The target was a bAvd-like domain-containing protein from Burkholderiaceae, possibly a single domain of it. Its site was a helical surface with aromatic and methionine side chains flanked by charged and polar ones.

Target sequence: MAAAKHLPVYKVAYDLFGVVTGAVRNMPRDLKQIVGSRLANEAMEIVMLIFRANSAANKVPHLDDLLERLEVINLSLRLAHDMQLIGIKPYAAAIALTDQVGKQVGGWRKHSASSPAAPRSRP

Starting sequence of the 90-residue minibinder: MTEKEKKLVEAAKDFASYNVSLGLDDREKLDSEEKKEEVKKEAEKAFEELREKYKDRFEEFGQSDKEIELFLKHFREEYFRLVEEKLASQ

Modelled complex:
Amino acid sequence: MAAAKHLPVYKVAYDLFGVVTGAVRNMPRDLKQIVGSRLANEAMEIVMLIFRANSAANKVPHLDDLLERLEVINLSLRLAHDMQLIGIKPYAAAIALTDQVGKQVGGWRKHSASSPAAPRSRP
Amino acid sequence: MTEKEKKLVEAAKDFASYNVSLGLDDREKLDSEEKKEEVKKEAEKAFEELREKYKDRFEEFGQSDKEIELFLKHFREEYFRLVEEKLASQ
């Protein structure tokens, strides 16, 4: 079932948000407001897009948007790490979680693309 | 509550925790009741901006009014709980 299949992706995205916000808390104060805020907002957007895709009859456009935002957050995490704003441990954890979100969203997208737009498992 | 609703409540609390941390962590000591009241008023203004931002975003995403209300209720409760906790620790 599509809804049951998506519960693990929510948890992984939620864990990603937790790791990102933890890393942001350790940034210098002025960089929290600029670099940190943008990172955390992207992680929030990913969480919100999971809710959007879960609600939508046609999920594919929203899952594609989510996958594109994952590439942006991957780049932003690497740049923040290169700037020494994120330590190696939280960086590695965040990257692993983006990979897991991407794999689960990719599977969700394949399933949704092979199904009719009107969901049979939803009234 | 459904599993989706439980996840919305979890997100609300975590968004609140982050935003309170962003606004209140690393600031100078509050050594008067006047300064504490100023910070509290600033937090109230910031909350109203955040509430409208998240409400608008969830509406854009087609979340139901019931789900948006659930999120905003728990966001408000947790946000101000954490603000009072931070002010009390000063």
């Amino acid at each position: 079932m599509a809804a049951a299949k998506h519960l693990p992706v929510y948890k992984v995205a939620y864990d990603l948000f937790g790791v990102v916000t933890g890393a942001v808390r350790n940034m210098p104060r002025d960089l929290k407001q600029i670099v940190g805020s943008r990172l955390a907002n992207e992680a929030m957007e990913i969480v919100m897009l999971i809710f959007r895709a879960n609600s939508a009859a046609n999920k594919v456009p929203h899952l594609d948007d989510l996958l594109e935002r994952l590439e942006v957050i991957n780049l932003s995490l690497r740049l923040a790490h290169d700037m020494q704003l994120i330590g190696i441990k939280p960086y590695a954890a965040a990257i692993a979680l983006t990979d897991q979100v991407g794999k689960q969203v990719g599977g969700w997208r394949k399933h949704s693309a092979s199904s009719p737009a009107a969901p049979r498992s939803r009234p | 509550m459904t599993e989706k609703e439980k996840k919305l409540v979890e997100a609300a609390k975590d968004f609140a925790s982050y935003n309170v941390s962003l606004g209140l962590d690393d600031r100078e000591k509050l050594d008067s009741e006047e300064k504490k009241e100023e910070v509290k008023k600033e937090a109230e203004k910031a909350f109203e901006e955040l509430r409208e931002k998240y409400k608008d975003r969830f509406e854009e995403f087609g979340q139901s009014d019931k789900e948006i209300e659930l999120f905003l209720k728990h966001f408000r409760e947790e946000y101000f709980r954490l603000v009072e906790e931070k002010l009390a620790s000063q």

All structures and effects on binding were computed rather than measured. Each mutant carried binder substitutions made in, and compared with, the best design so far, termed the incumbent.

The first mutant combined D14E, K53M, R57I and F58I. Binder Asp14 had touched target Phe17, Lys53 had grazed target Asn41, and Arg57 and Phe58 had met target Met48, with Arg57 also salt-bridged to target Glu45. With these substitutions, predicted affinity fell sharply. No reliable complex emerged, and no single change could be blamed.

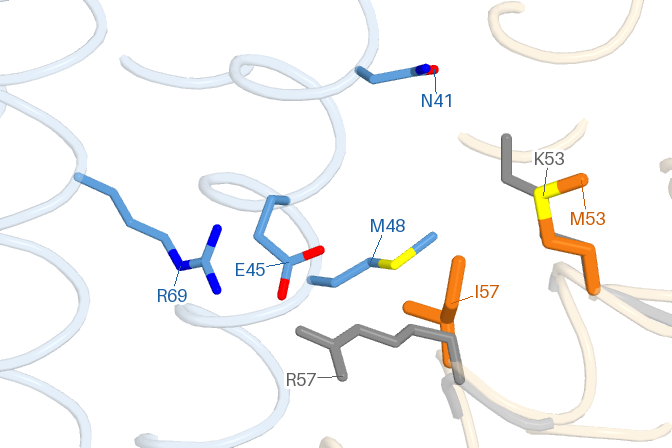
R57I and K53M are overlaid on the earlier pose near target Asn41, Glu45 and Met48, with old side chains gray, new ones orange and target residues blue. Throughout, dashed lines are the polar contacts of just the one model drawn; a bond that most other predictions lack is treated as absent in the text.

K4R, E10D, F15D and K53E came next. Binder Lys4 had contacted target Phe51 and Ser55, Glu10 target Tyr14, and Phe15 target Phe17, Met44, Val47 and Met48. This mutant was predicted to stick far worse than the incumbent. Its placement was uncertain, but a carboxylate facing the hydrophobic patch plausibly contributed.

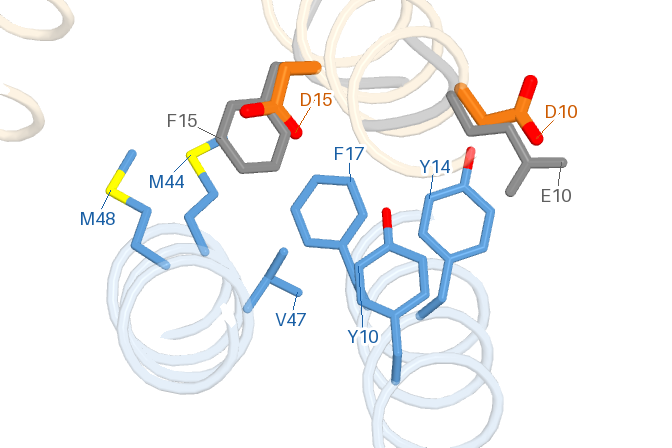
F15D and E10D are overlaid on the earlier pose near target Tyr14, Phe17, Met44 and Met48.

K7R replaced a first-helix lysine lying against target Tyr10 and Phe51. With arginine there, the complex was expected to be less stable. The model settled on no clear arrangement, leaving the loss unexplained.

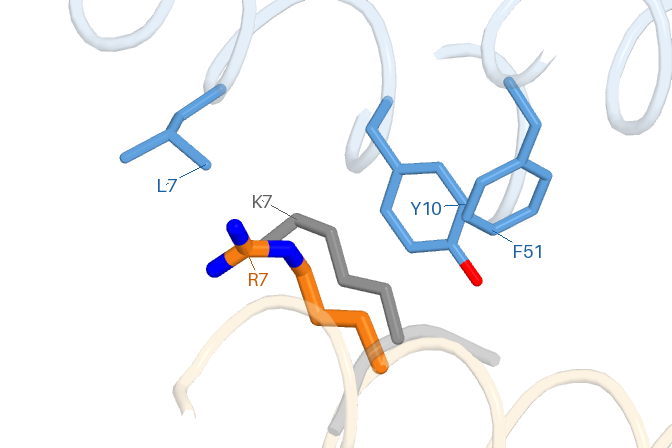
K7R is overlaid on the earlier pose near target Tyr10 and Phe51.

L22H changed a first-helix leucine that rested on target Lys32 and Gln33, with a backbone hydrogen bond to the latter. Relative to the incumbent, predicted binding was far worse. No dependable pose resulted; polar histidine may fit poorly against the aliphatic stems of those side chains.

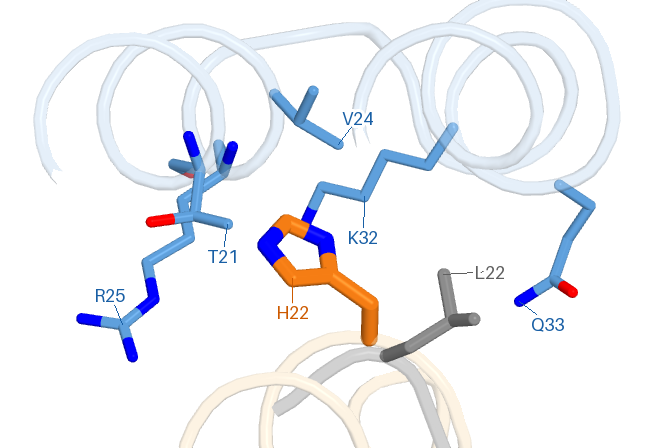
L22H is overlaid on the earlier pose near target Lys32 and Gln33.

K7E, E10Q, Y54A and R57F altered first-helix contacts with target Tyr10, Tyr14 and Phe51, and second-helix contacts with target Met44, Glu45 and Met48. Computed affinity dropped steeply. The geometry was unresolved, although removing both the tyrosine ring and the salt bridge may have contributed.

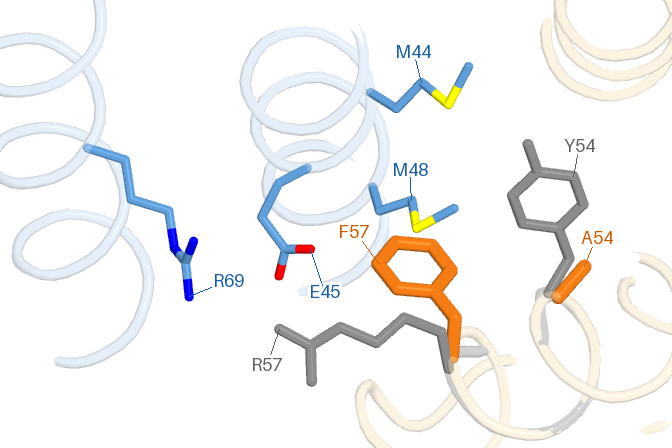
R57F and Y54A are overlaid on the earlier pose near target Met44, Glu45 and Met48.

F61A truncated a second-helix ring that covered target Met48, Leu49 and Arg52. The binder bearing it was predicted to stick worse than the incumbent. Its contacts were uncertain, but alanine was probably too small to cover this surface.

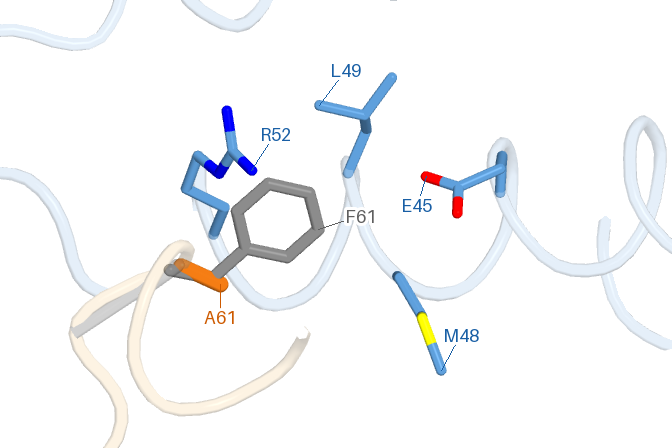
F61A is shown with target Met48, Leu49 and Arg52.

D14I replaced the first-helix aspartate beside target Phe17. With isoleucine there, the modelled complex was far more stable. Binder Ile14 touched both Tyr14 and Phe17 of the target, suggesting that these rings preferred a hydrocarbon neighbor to a charge that is costly to desolvate. This mutant became the incumbent.

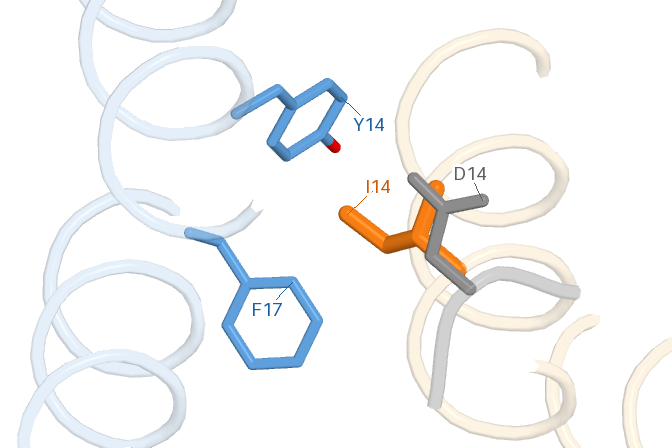
D14I is shown with target Tyr14 and Phe17.

K4R, K7R, R57N and F61L changed two lysines on target Phe51, the arginine paired with target Glu45, and the ring over target Met48. Relative to the new incumbent, predicted binding was far worse. The mutant could not be placed reliably; K7R, already unfavorable alone, and the removed salt bridge were possible causes.

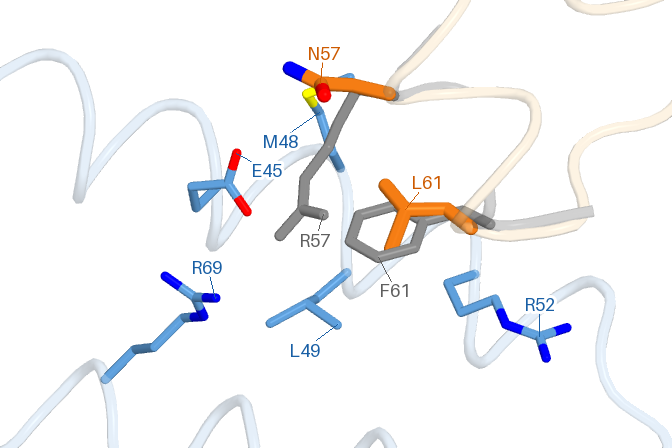
F61L and R57N are overlaid on the earlier pose near target Glu45, Met48 and Arg52.

E3R reversed the charge of a first-helix residue with no consistent target contact. Predicted affinity fell greatly. No trustworthy pose was obtained, and the contacts offered no explanation.

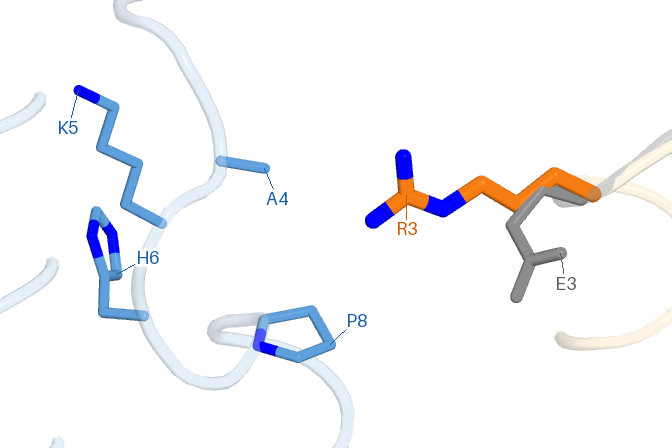
E3R is shown with target Ala4, Lys5, His6 and Pro8.

R57P replaced the second-helix arginine that engaged target Glu45 and Met48. The resulting binder was expected to stick far worse than the incumbent. Its position was undetermined, but proline cannot form the salt bridge and probably disturbed the helix.

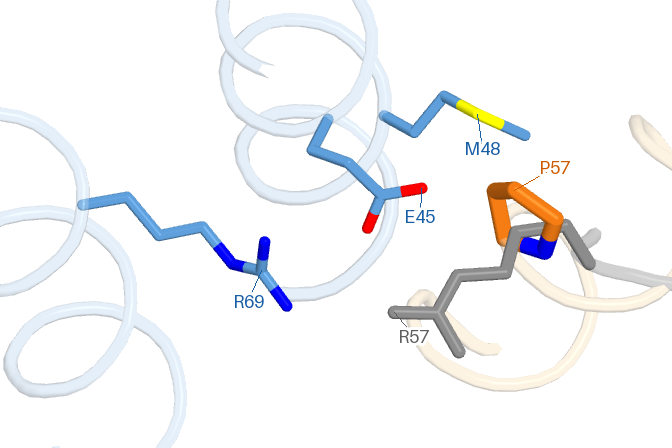
R57P is overlaid on the earlier pose near target Glu45, Met48 and Arg69.

K7Q, N19H, F58L and F61I were introduced together. Binder Lys7 had touched target Tyr10, Tyr14 and Phe51, Asn19 had grazed target Met44, and both phenylalanines had met target Met48. The complex was predicted to be more stable, and all four substitutions were carried forward. Binder Gln7 added a side-chain hydrogen bond to target Tyr14, while His19 remained peripheral. Binder Leu58 and Ile61 still covered target Met48, although contact with target Leu49 was lost, as was a potentially repulsive approach of binder Arg57 to target Arg69. The new bond may have helped, but no substitution was isolated.

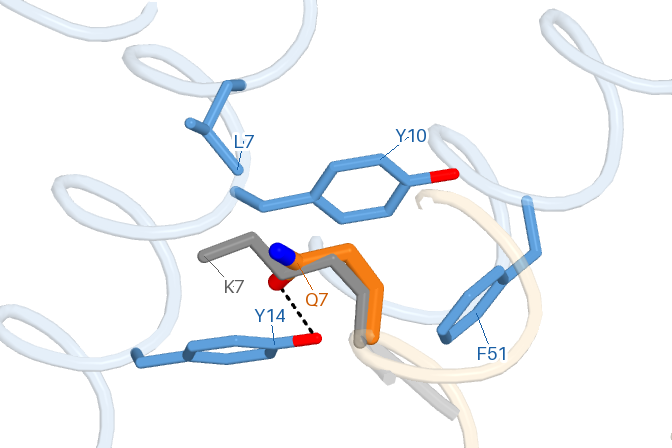
K7Q is shown with target Tyr10, Tyr14 and Phe51.

I61Q replaced the isoleucine lying on target Met48 and Arg52. Relative to the incumbent, predicted binding was about the same, and isoleucine was retained. The glutamine still lay against target Arg52 and hydrogen-bonded to the backbone of target Met48, perhaps offsetting the bonds lost between binder Gln7 and target Tyr14.

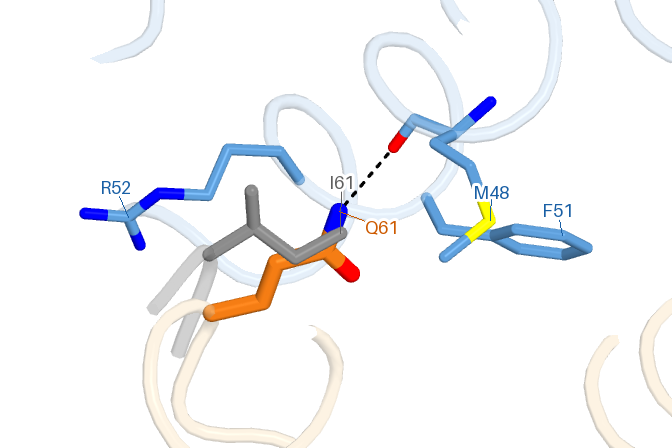
I61Q is shown with target Met48, Phe51 and Arg52.

D26T changed a loop aspartate that touched target Arg29 and formed a salt bridge with target Lys32. Computed affinity held roughly steady, and the incumbent stayed. Threonine kept only the Arg29 contact, suggesting that the bridge contributed little.

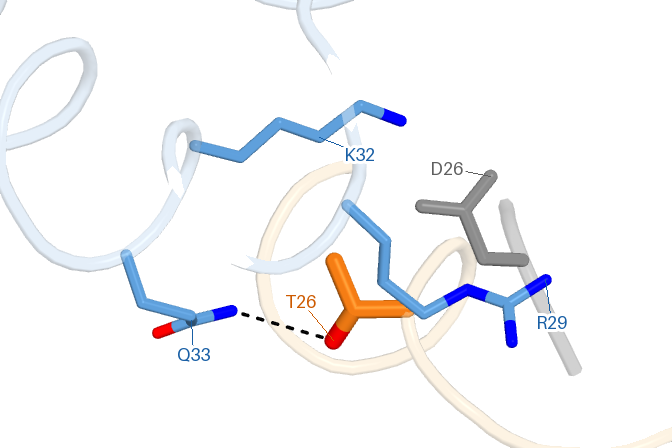
D26T is shown with target Arg29, Lys32 and Gln33.

Another mutant carried L8F, L22A, D26E and G62N. Binder Leu8 had touched target Phe51, Leu22 and Asp26 had engaged target Lys32, and Gly62 had brushed target Ser55. It was predicted to stick far worse than the incumbent. Without a dependable structure, crowding at binder position 8 and lost packing at position 22 remained conjectures.

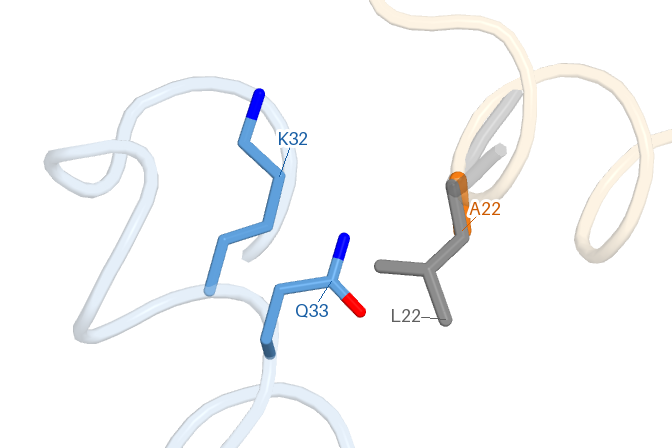
L22A is overlaid on the earlier pose near target Lys32 and Gln33.

Q7V replaced the glutamine that lay against target Tyr10 and Phe51 and hydrogen-bonded to target Tyr14. With valine there, the modelled complex was far less stable. Only the side-chain hydrogen bond disappeared, a loss the I61Q mutant had tolerated. Valine's short reach and low helix propensity may therefore have mattered as well.

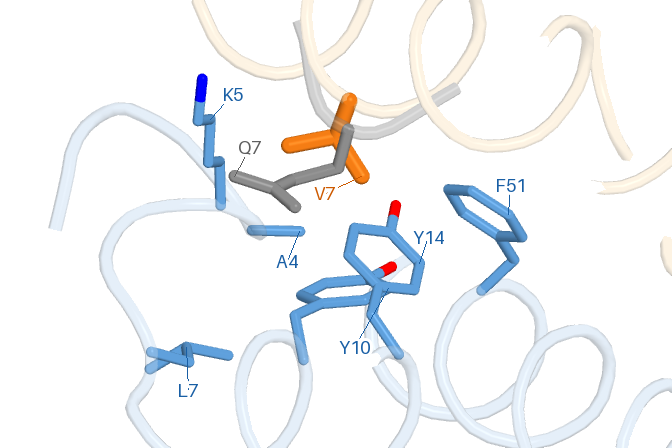
Q7V is shown with target Tyr10, Tyr14 and Phe51.

S21Q, D26M, G62H and Q63S altered the edges of the interface. Binder Ser21 had hydrogen-bonded to target Arg25, Asp26 had paired with target Lys32, Gly62 had grazed target Ser55, and Gln63 had bonded to target Ser55 and the Phe51 backbone. Relative to the incumbent, predicted binding was worse. Binder Gln21, Met26 and His62 leaned on target Arg25, Arg29 and Arg52, respectively, but Ser63 made no lasting contact and Leu22 lost target Gln33. The new packing apparently did not repay the lost hydrogen bonds.

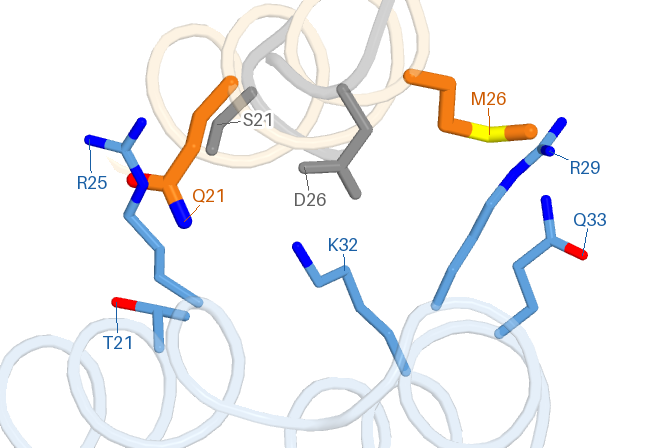
D26M and S21Q are shown with target Arg25, Arg29, Lys32 and Gln33.

Q7F exchanged the glutamine amid target Tyr10, Tyr14 and Phe51 for an aromatic ring. Predicted affinity was essentially unchanged, and glutamine was kept. Phenylalanine lay against all three rings and preserved the backbone hydrogen bond, so packing against target Tyr14 probably compensated for the missing side-chain bond.

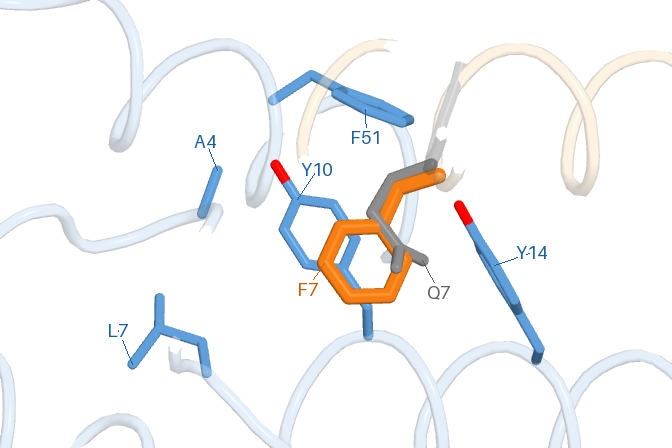
Q7F is shown with target Tyr10, Tyr14 and Phe51.

The best design overall carried K7Q, D14I, N19H, F58L and F61I. Its interface was modelled with confidence, and it was predicted to bind far better than the start.

Final sequence: MTEKEKQLVEAAKIFASYHVSLGLDDREKLDSEEKKEEVKKEAEKAFEELREKYKDRLEEIGQSDKEIELFLKHFREEYFRLVEEKLASQ

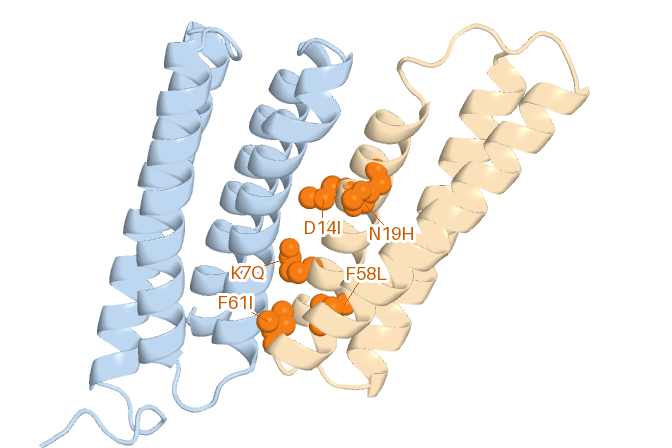
The final complex is shown with the target pale blue, the binder pale orange and side chains differing from the start as orange spheres.

Taken together, the predictions favored hydrophobic coverage of the target's aromatic and methionine surface, most clearly isoleucine over aspartate at binder position 14. Binder Leu8, Ala11, Phe15, Tyr18, Tyr54 and Leu58 completed that coverage, though none was tested alone. Binder position 7 suited glutamine or phenylalanine, whose side chains reached target Tyr14, and position 22 favored leucine over histidine. Position 61 accepted isoleucine or glutamine, and position 26 aspartate or threonine.

The favored designs also kept binder Arg57 paired with target Glu45, and the hydrogen bonds of binder Lys4, Ser21 and Gln63. In the binder, the predictions argued against arginine at position 3, arginine or valine at 7, proline at 57, alanine at 61 and, less directly, a charge in place of Phe15.